Scientist: The target is cold shock protein ScoF from Chlamydiota: MFRQGIVKWYDPAKHFGFITEDGEGNEDLFFHKSNILTEDLALEKGQRVEFDVKKSEKGLEATDIKPLTE

The starting nanobody, numbered sequentially along its chain, is: QVKLEESGGGSVQTGGSLRLTCAASGRTSIIEAVGWFRQAPGKEREFVSGIYTDVDYTGYADSVKGRFTISRDNAKNTVDLQMNSLKPEDTAIYYCAAATEIGDPRYKNNYDYWGQGTQVTVSS

Backbone model:
């Protein structure tokens, strides 16, 4: 149901990053820190995550982002 | 409040190279990202490459990866696009654009300021 991917990079000082979604030919998905479901979890490059995707006139954005523990 | 000027356009043969420069003036401290877009006759303006001012990230359209390189000089307030191995399909008006808010640099609606464009023509 949720989409899955890997944090490509995340800049906590600028409050944004990109996720590479699983699957063929996928483009990176932009996300803002405010879309991380738990603030106690640090997102790091290479972290596997679940997320949803929001569409807007400013592009696609990953939302409801949470780490996959395994 | 931000003014952008493109330079470096012109005509070259297939396989040639050109270097475009986007020079920013005015309130340049508010710029978070600069992007290059291009528009061929009869087509929509499309993303070519983008770079953030203060974060080490560069983006490229698939059609230009490995051939084009974007770089920035924050001291000079310039962003360059080195275009190598040019093809006739690269013929277009090239626009630089500046975003004042953090967003996905691949989408033109995230950009607040635009240059007037510079023509690049690649002949067979």
């Amino acid at each position: 149901m949720f989409r899955q991917g890997i944090v490509k990079w995340y800049d906590p000082a600028k409050h944004f990053g990109f996720i590479t979604e699983d699957g063929e030919g996928n483009e990176d998905l932009f996300f803002h820190k405010s879309n991380i479901l738990t603030e106690d979890l640090a997102l790091e490059k290479g972290q596997r995550v679940e997320f949803d995707v929001k569409k807007s006139e400013k592009g696609l954005e990953a939302t409801d982002i949470k780490p996959l523990t395994e | 409040q931000v003014k952008l000027e493109e330079s470096g356009g012109g005509s070259v043969q297939t396989g040639g190279s050109l270097r475009l420069t986007c020079a920013a003036s005015g309130r340049t401290s508010i710029i978070e990202a600069v992007g290059w877009f291009r528009q061929a006759p009869g087509k929509e303006r499309e993303f070519v490459s983008g770079i953030y001012t203060d974060v080490d990230y560069t983006g490229y359209a698939d059609s230009v990866k490995g051939r084009f390189t974007i770089s920035r000089d924050n001291a000079k307030n310039t962003v360059d696009l080195q275009m190598n191995s040019l093809k006739p399909e690269d013929t277009a008006i090239y626009y630089c654009a500046a975003a004042t808010e953090i967003g996905d640099p691949r989408y033109k609606n995230n950009y607040d300021y635009w240059g007037q464009g510079t023509q690049v023509t690649v002949s067979s």

Colleague: All structures and outcomes here are computed, not measured, so real binding may differ.

Scientist: Would you expect Arg106 to Lys, in the binder's CDR3, to destabilise the complex?

Colleague: No, predicted stability stays about the same. Lysine keeps arginine's positive charge and its hydrogen bond to the target's Asp28 backbone, and also rests against target Glu27. With no clear gain, the starting design remains the current lead.

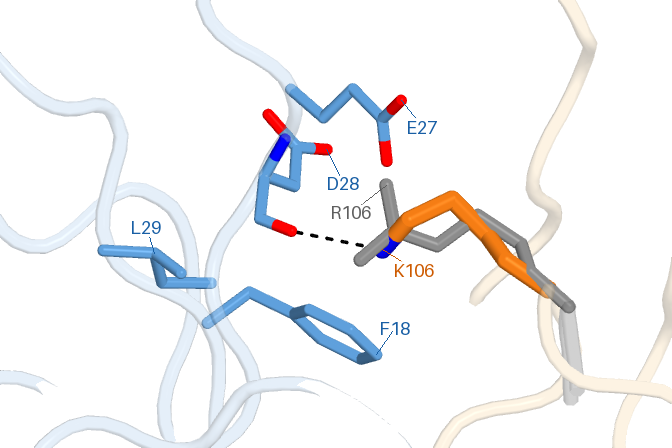
Arg106 to Lys near target Glu27 and Asp28, with the old side chain gray, the new one orange and target residues blue. Only one of the repeated predictions is pictured each time, with dashes for its possible hydrogen bonds; the discussion ignores those that don't recur across predictions.

Scientist: What happens to binding when CDR1 carries Glu32 to Pro?

Colleague: It probably deteriorates sharply. Glutamate forms a salt bridge with the target's Lys14, whereas this variant cannot be placed reliably. Proline removes the charge and constrains the backbone, and either could matter.

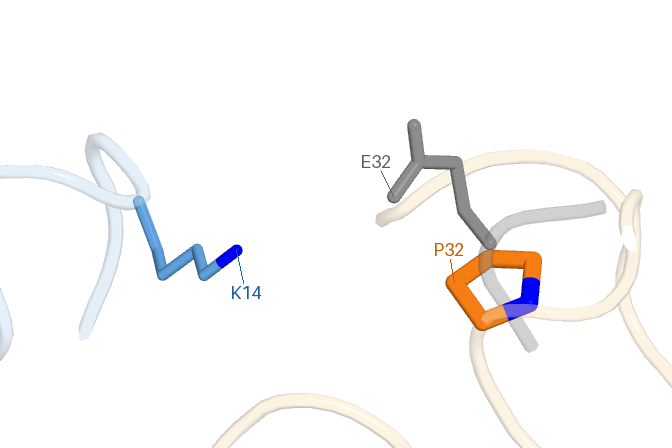
Glu32 to Pro beside target Lys14.

Scientist: Is Arg106 to Tyr tolerated without loss of affinity?

Colleague: No, predicted affinity falls, and the binding arrangement becomes uncertain. A neutral ring may be a poor replacement for a flexible, positive chain reaching the backbone of the target's acidic Asp28.

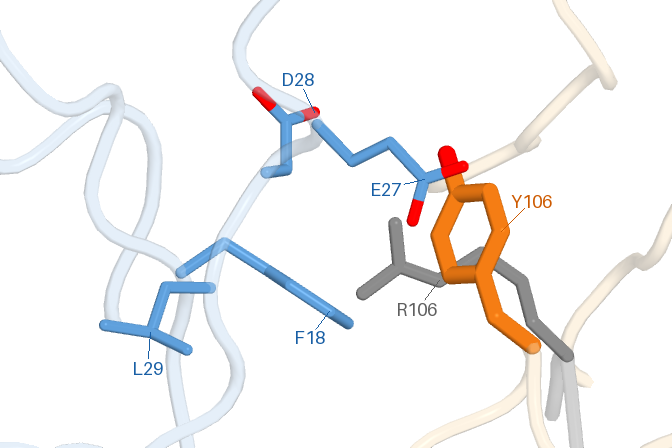
Arg106 to Tyr near target Glu27 and Asp28.

Scientist: Would ordering Arg106 to Leu give me a better binder?

Colleague: No, a much worse one is predicted, with no dependable structure. Leucine's side chain cannot donate the hydrogen bond to target Asp28. Since only lysine matches arginine among these replacements, I infer that length and positive charge matter here.

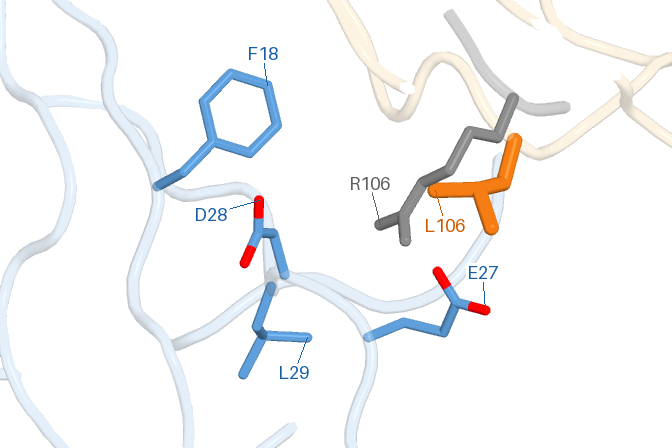
Arg106 to Leu near target Glu27 and Asp28.

Scientist: What's the effect of Tyr107 to Asn in CDR3?

Colleague: Negative, and strongly so in the prediction. Tyrosine lies against the target's loop at Lys58 and Gly59. Small, polar asparagine presumably cannot cover that surface, though its own contacts are unresolved.

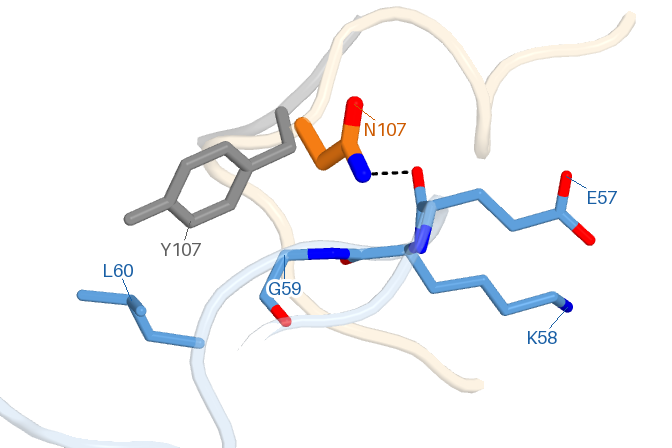
Tyr107 to Asn beside target Lys58 and Gly59.

Scientist: Would you expect Tyr52 to Leu, in CDR2, to destabilise the complex?

Colleague: Yes, it is likely destabilised severely. Tyrosine contacts Phe16 on the target's strands, while the leucine variant finds no convincing fit. That suggests hydrophobicity alone cannot replace a flat ring.

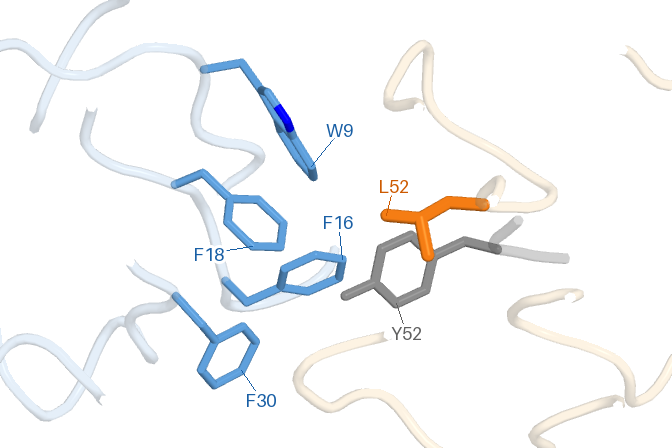
Tyr52 to Leu near target Trp9 and Phe16.

Scientist: What happens to binding with Ile102 to Tyr and Asn110 to Glu together in CDR3?

Colleague: It probably deteriorates, and the binder's position becomes unclear. Ile102 normally nestles against target Phe16 and Phe30, while Asn110 touches target Lys58 and hydrogen-bonds to its backbone. Tyrosine might crowd the rings, or glutamate might lose that bond, but I cannot separate their effects.

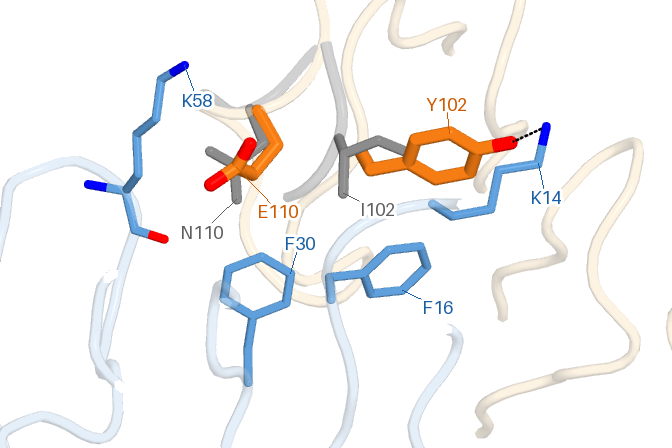
Ile102 to Tyr and Asn110 to Glu with target Phe16, Phe30 and Lys58.

Scientist: Is Tyr57 to Arg, in CDR2, tolerated without loss of affinity?

Colleague: Yes, and predicted affinity even improves, making this the current lead. Tyrosine touches the target's Trp9 and Phe18; arginine keeps only Trp9, whose ring can suit a positive side chain. Meanwhile, binder Tyr52, Val55 and Asp104 gain contacts with target Trp9, Asp11 and Phe18, respectively, so the benefit may come from the whole surface settling closer.

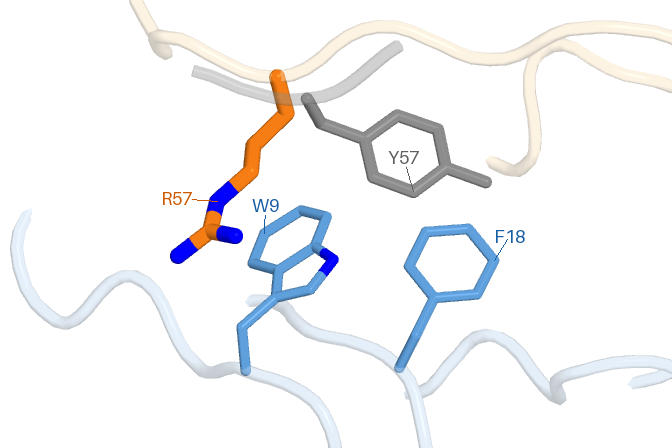
Tyr57 to Arg beside target Trp9 and Phe18.

Scientist: Would ordering Gly103 to Leu, in CDR3, give me a better binder than I have now?

Colleague: No, it is expected to be far worse. Glycine only grazes the target's Phe30. Leucine instead meets target Lys58, and binder Ile102 reaches target Lys14. These added contacts don't explain the loss.

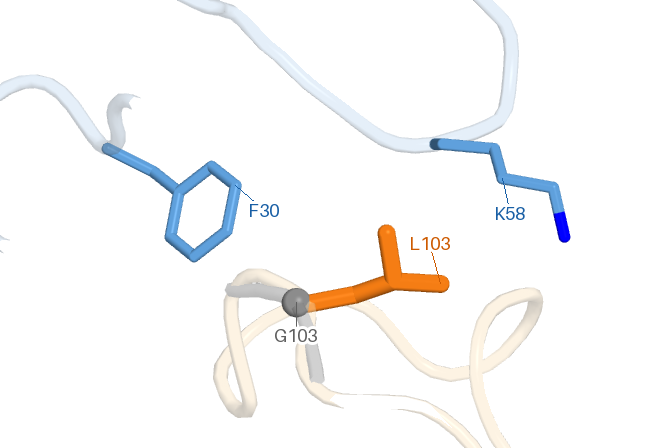
Gly103 to Leu near target Phe30 and Lys58.

Scientist: What's the effect of Tyr52 to Asp?

Colleague: Strongly negative, as modelled. In the current lead, tyrosine contacts both Trp9 and Phe16 of the target; with aspartate, no trustworthy arrangement emerges. A short, charged side chain probably suits those aromatic faces poorly.

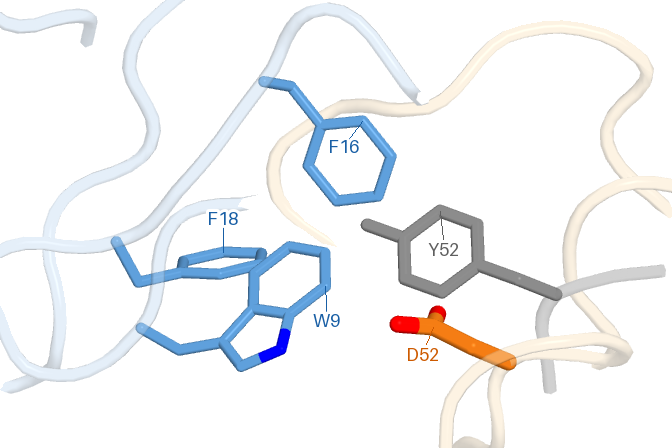
Tyr52 to Asp near target Trp9 and Phe16.

Scientist: Would you expect Gly103 to Trp to destabilise the complex?

Colleague: No, it is likely stabilised, and this variant becomes the current lead, retaining Arg57. Tryptophan presses against both Phe30 and Lys58 of the target. Binder Ile102 again reaches target Lys14, although binder Asn109 loses its hydrogen bond to the target's Glu57 backbone. Leucine also reaches Lys58, so the broad ring's contact with Phe30 plausibly makes the difference.

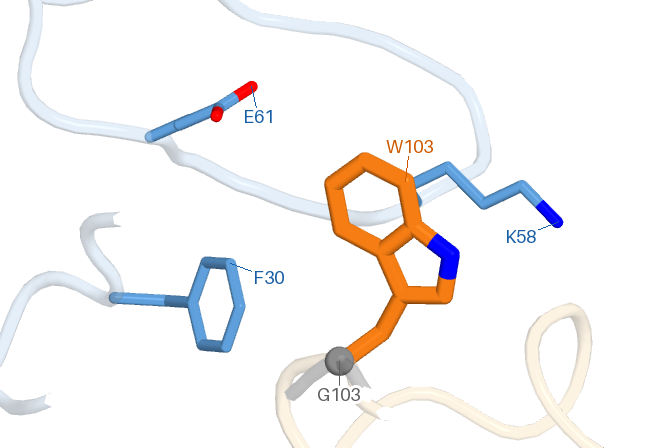
Gly103 to Trp with target Phe30 and Lys58.

Scientist: What happens to binding when the binder carries both Tyr52 to Gln and Tyr107 to Trp?

Colleague: It probably deteriorates greatly, and the complex cannot be modelled with confidence. Glutamine removes the ring facing target Trp9 and Phe16, while tryptophan enlarges the one against target Lys58 and Gly59. This pair alone cannot tell us which is responsible.

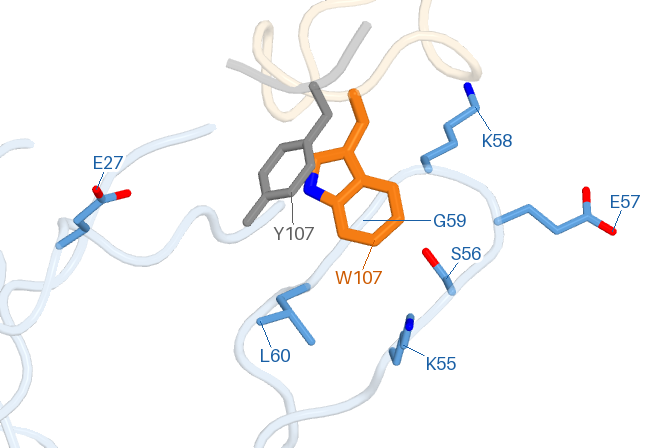
Tyr107 to Trp beside target Lys58 and Gly59.

Scientist: Are Val34 to Met in CDR1 and Ala99 to Met in CDR3 tolerated together?

Colleague: Yes, predicted affinity improves, and both join Arg57 and Trp103 in the current lead. Neither position consistently touches the target, before or after, so contacts offer no explanation. The longer side chains might support the binding loops from within, but neither can be credited individually.

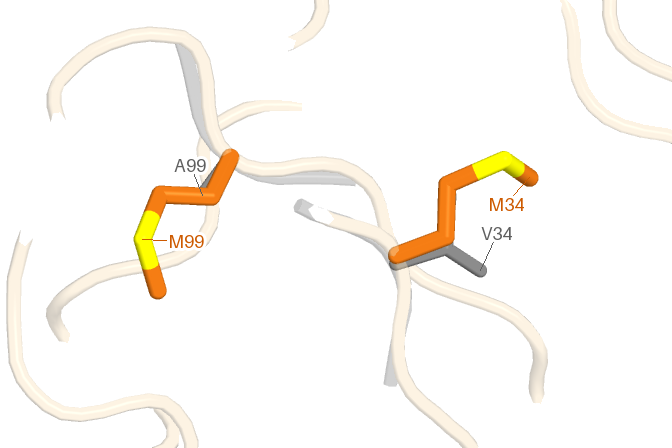
Val34 to Met and Ala99 to Met, with no target residue close enough to be drawn.

Scientist: Would ordering Asp104 to Thr, in CDR3, give me a better binder?

Colleague: No, the prediction is much worse. Aspartate sits against target Phe18 and Phe30, but threonine keeps only Phe18. Binder Arg106 also loses its hydrogen bond to the target's Asp28 backbone, suggesting that aspartate helps hold this stretch of loop in position.

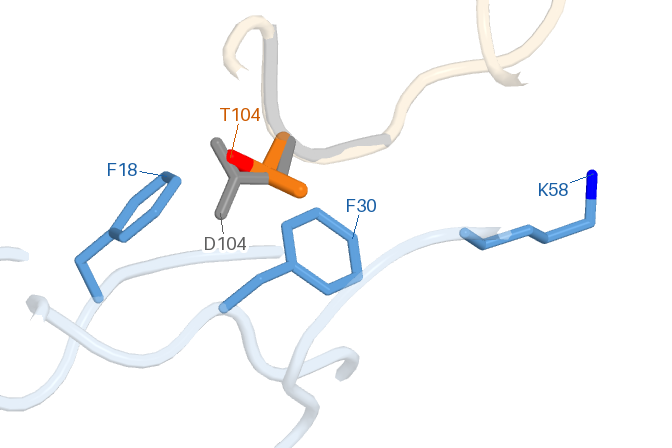
Asp104 to Thr beside target Phe18 and Phe30.

Scientist: What's the effect of Asn110 to His?

Colleague: Negative, by a large predicted margin. Histidine preserves both the packing and the backbone hydrogen bond with target Lys58. Binder Trp103 even gains target Glu61, and binder Asn109 regains its bond to target Glu57. However, binder Tyr107 leaves target Lys58 and Gly59. The bulkier ring may displace that tyrosine, at a cost the new contacts don't repay.

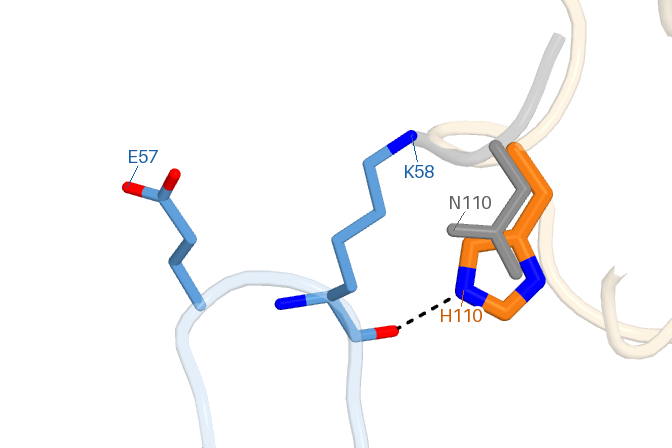
Asn110 to His near target Glu57 and Lys58.

Scientist: Would you expect Tyr52 to Gln alone to destabilise the complex?

Colleague: Yes, likely by a lot. Glutamine keeps target Phe16 and hydrogen-bonds to target Asp11, which also forms a salt bridge with binder Arg57. But position 52 loses target Trp9, and binder Val55 loses target Trp9, Asp11 and Lys14. New polar bonds apparently cannot replace that packing. This substitution could also account for the drop when paired with Tyr107 to Trp, leaving tryptophan's own effect there unknown.

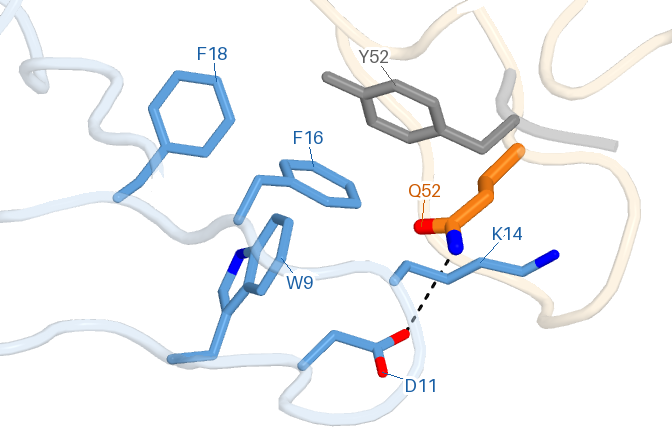
Tyr52 to Gln with target Trp9, Asp11 and Phe16.

Scientist: Which design comes out best overall?

Colleague: The one combining Val34 to Met, Tyr57 to Arg, Ala99 to Met and Gly103 to Trp. It is predicted to bind far better than the starting design, with a confidently modelled interface.

Its sequence is: QVKLEESGGGSVQTGGSLRLTCAASGRTSIIEAMGWFRQAPGKEREFVSGIYTDVDRTGYADSVKGRFTISRDNAKNTVDLQMNSLKPEDTAIYYCAAMTEIWDPRYKNNYDYWGQGTQVTVSS

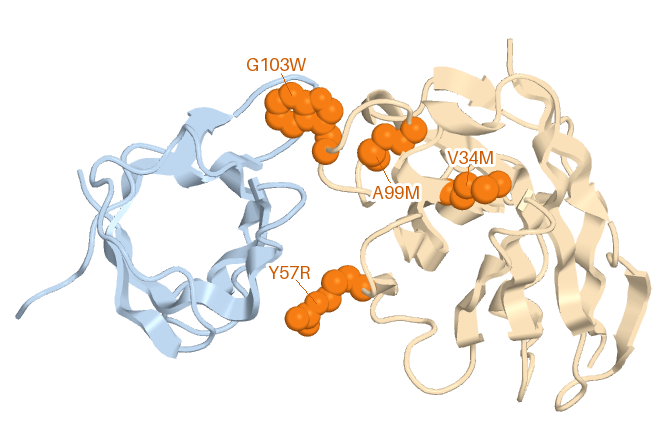
The whole final complex, with the target pale blue, the binder pale orange and side chains that differ from the start as orange spheres.

Scientist: So what does this target want from a binder?

Colleague: The predictions favor close coverage of its aromatic strands. In CDR2, that means a tyrosine ring at 52 against target Trp9 and Phe16, supported by Val55 and Arg57. In CDR3, Ile102, a broad tryptophan ring at 103 and Asp104 together cover target Phe16, Phe18 and Phe30.

Around that patch, the binder's acidic Glu32 and Asp54 pair with target Lys14. Position 106 favors a long, positive side chain; in the final design, arginine bonds to the target's Asp28 backbone and forms a salt bridge with target Glu27. Binder Tyr107 and compact Asn110 hold the target's Lys58 loop, while the methionine pair at 34 and 99 appears to help indirectly.

The predictions argue against nonaromatic replacements at 52, neutral ones at 106, proline at 32, leucine at 103, threonine at 104, asparagine at 107 and histidine at 110. Above all, they discourage gaining polar contacts at the expense of existing packing.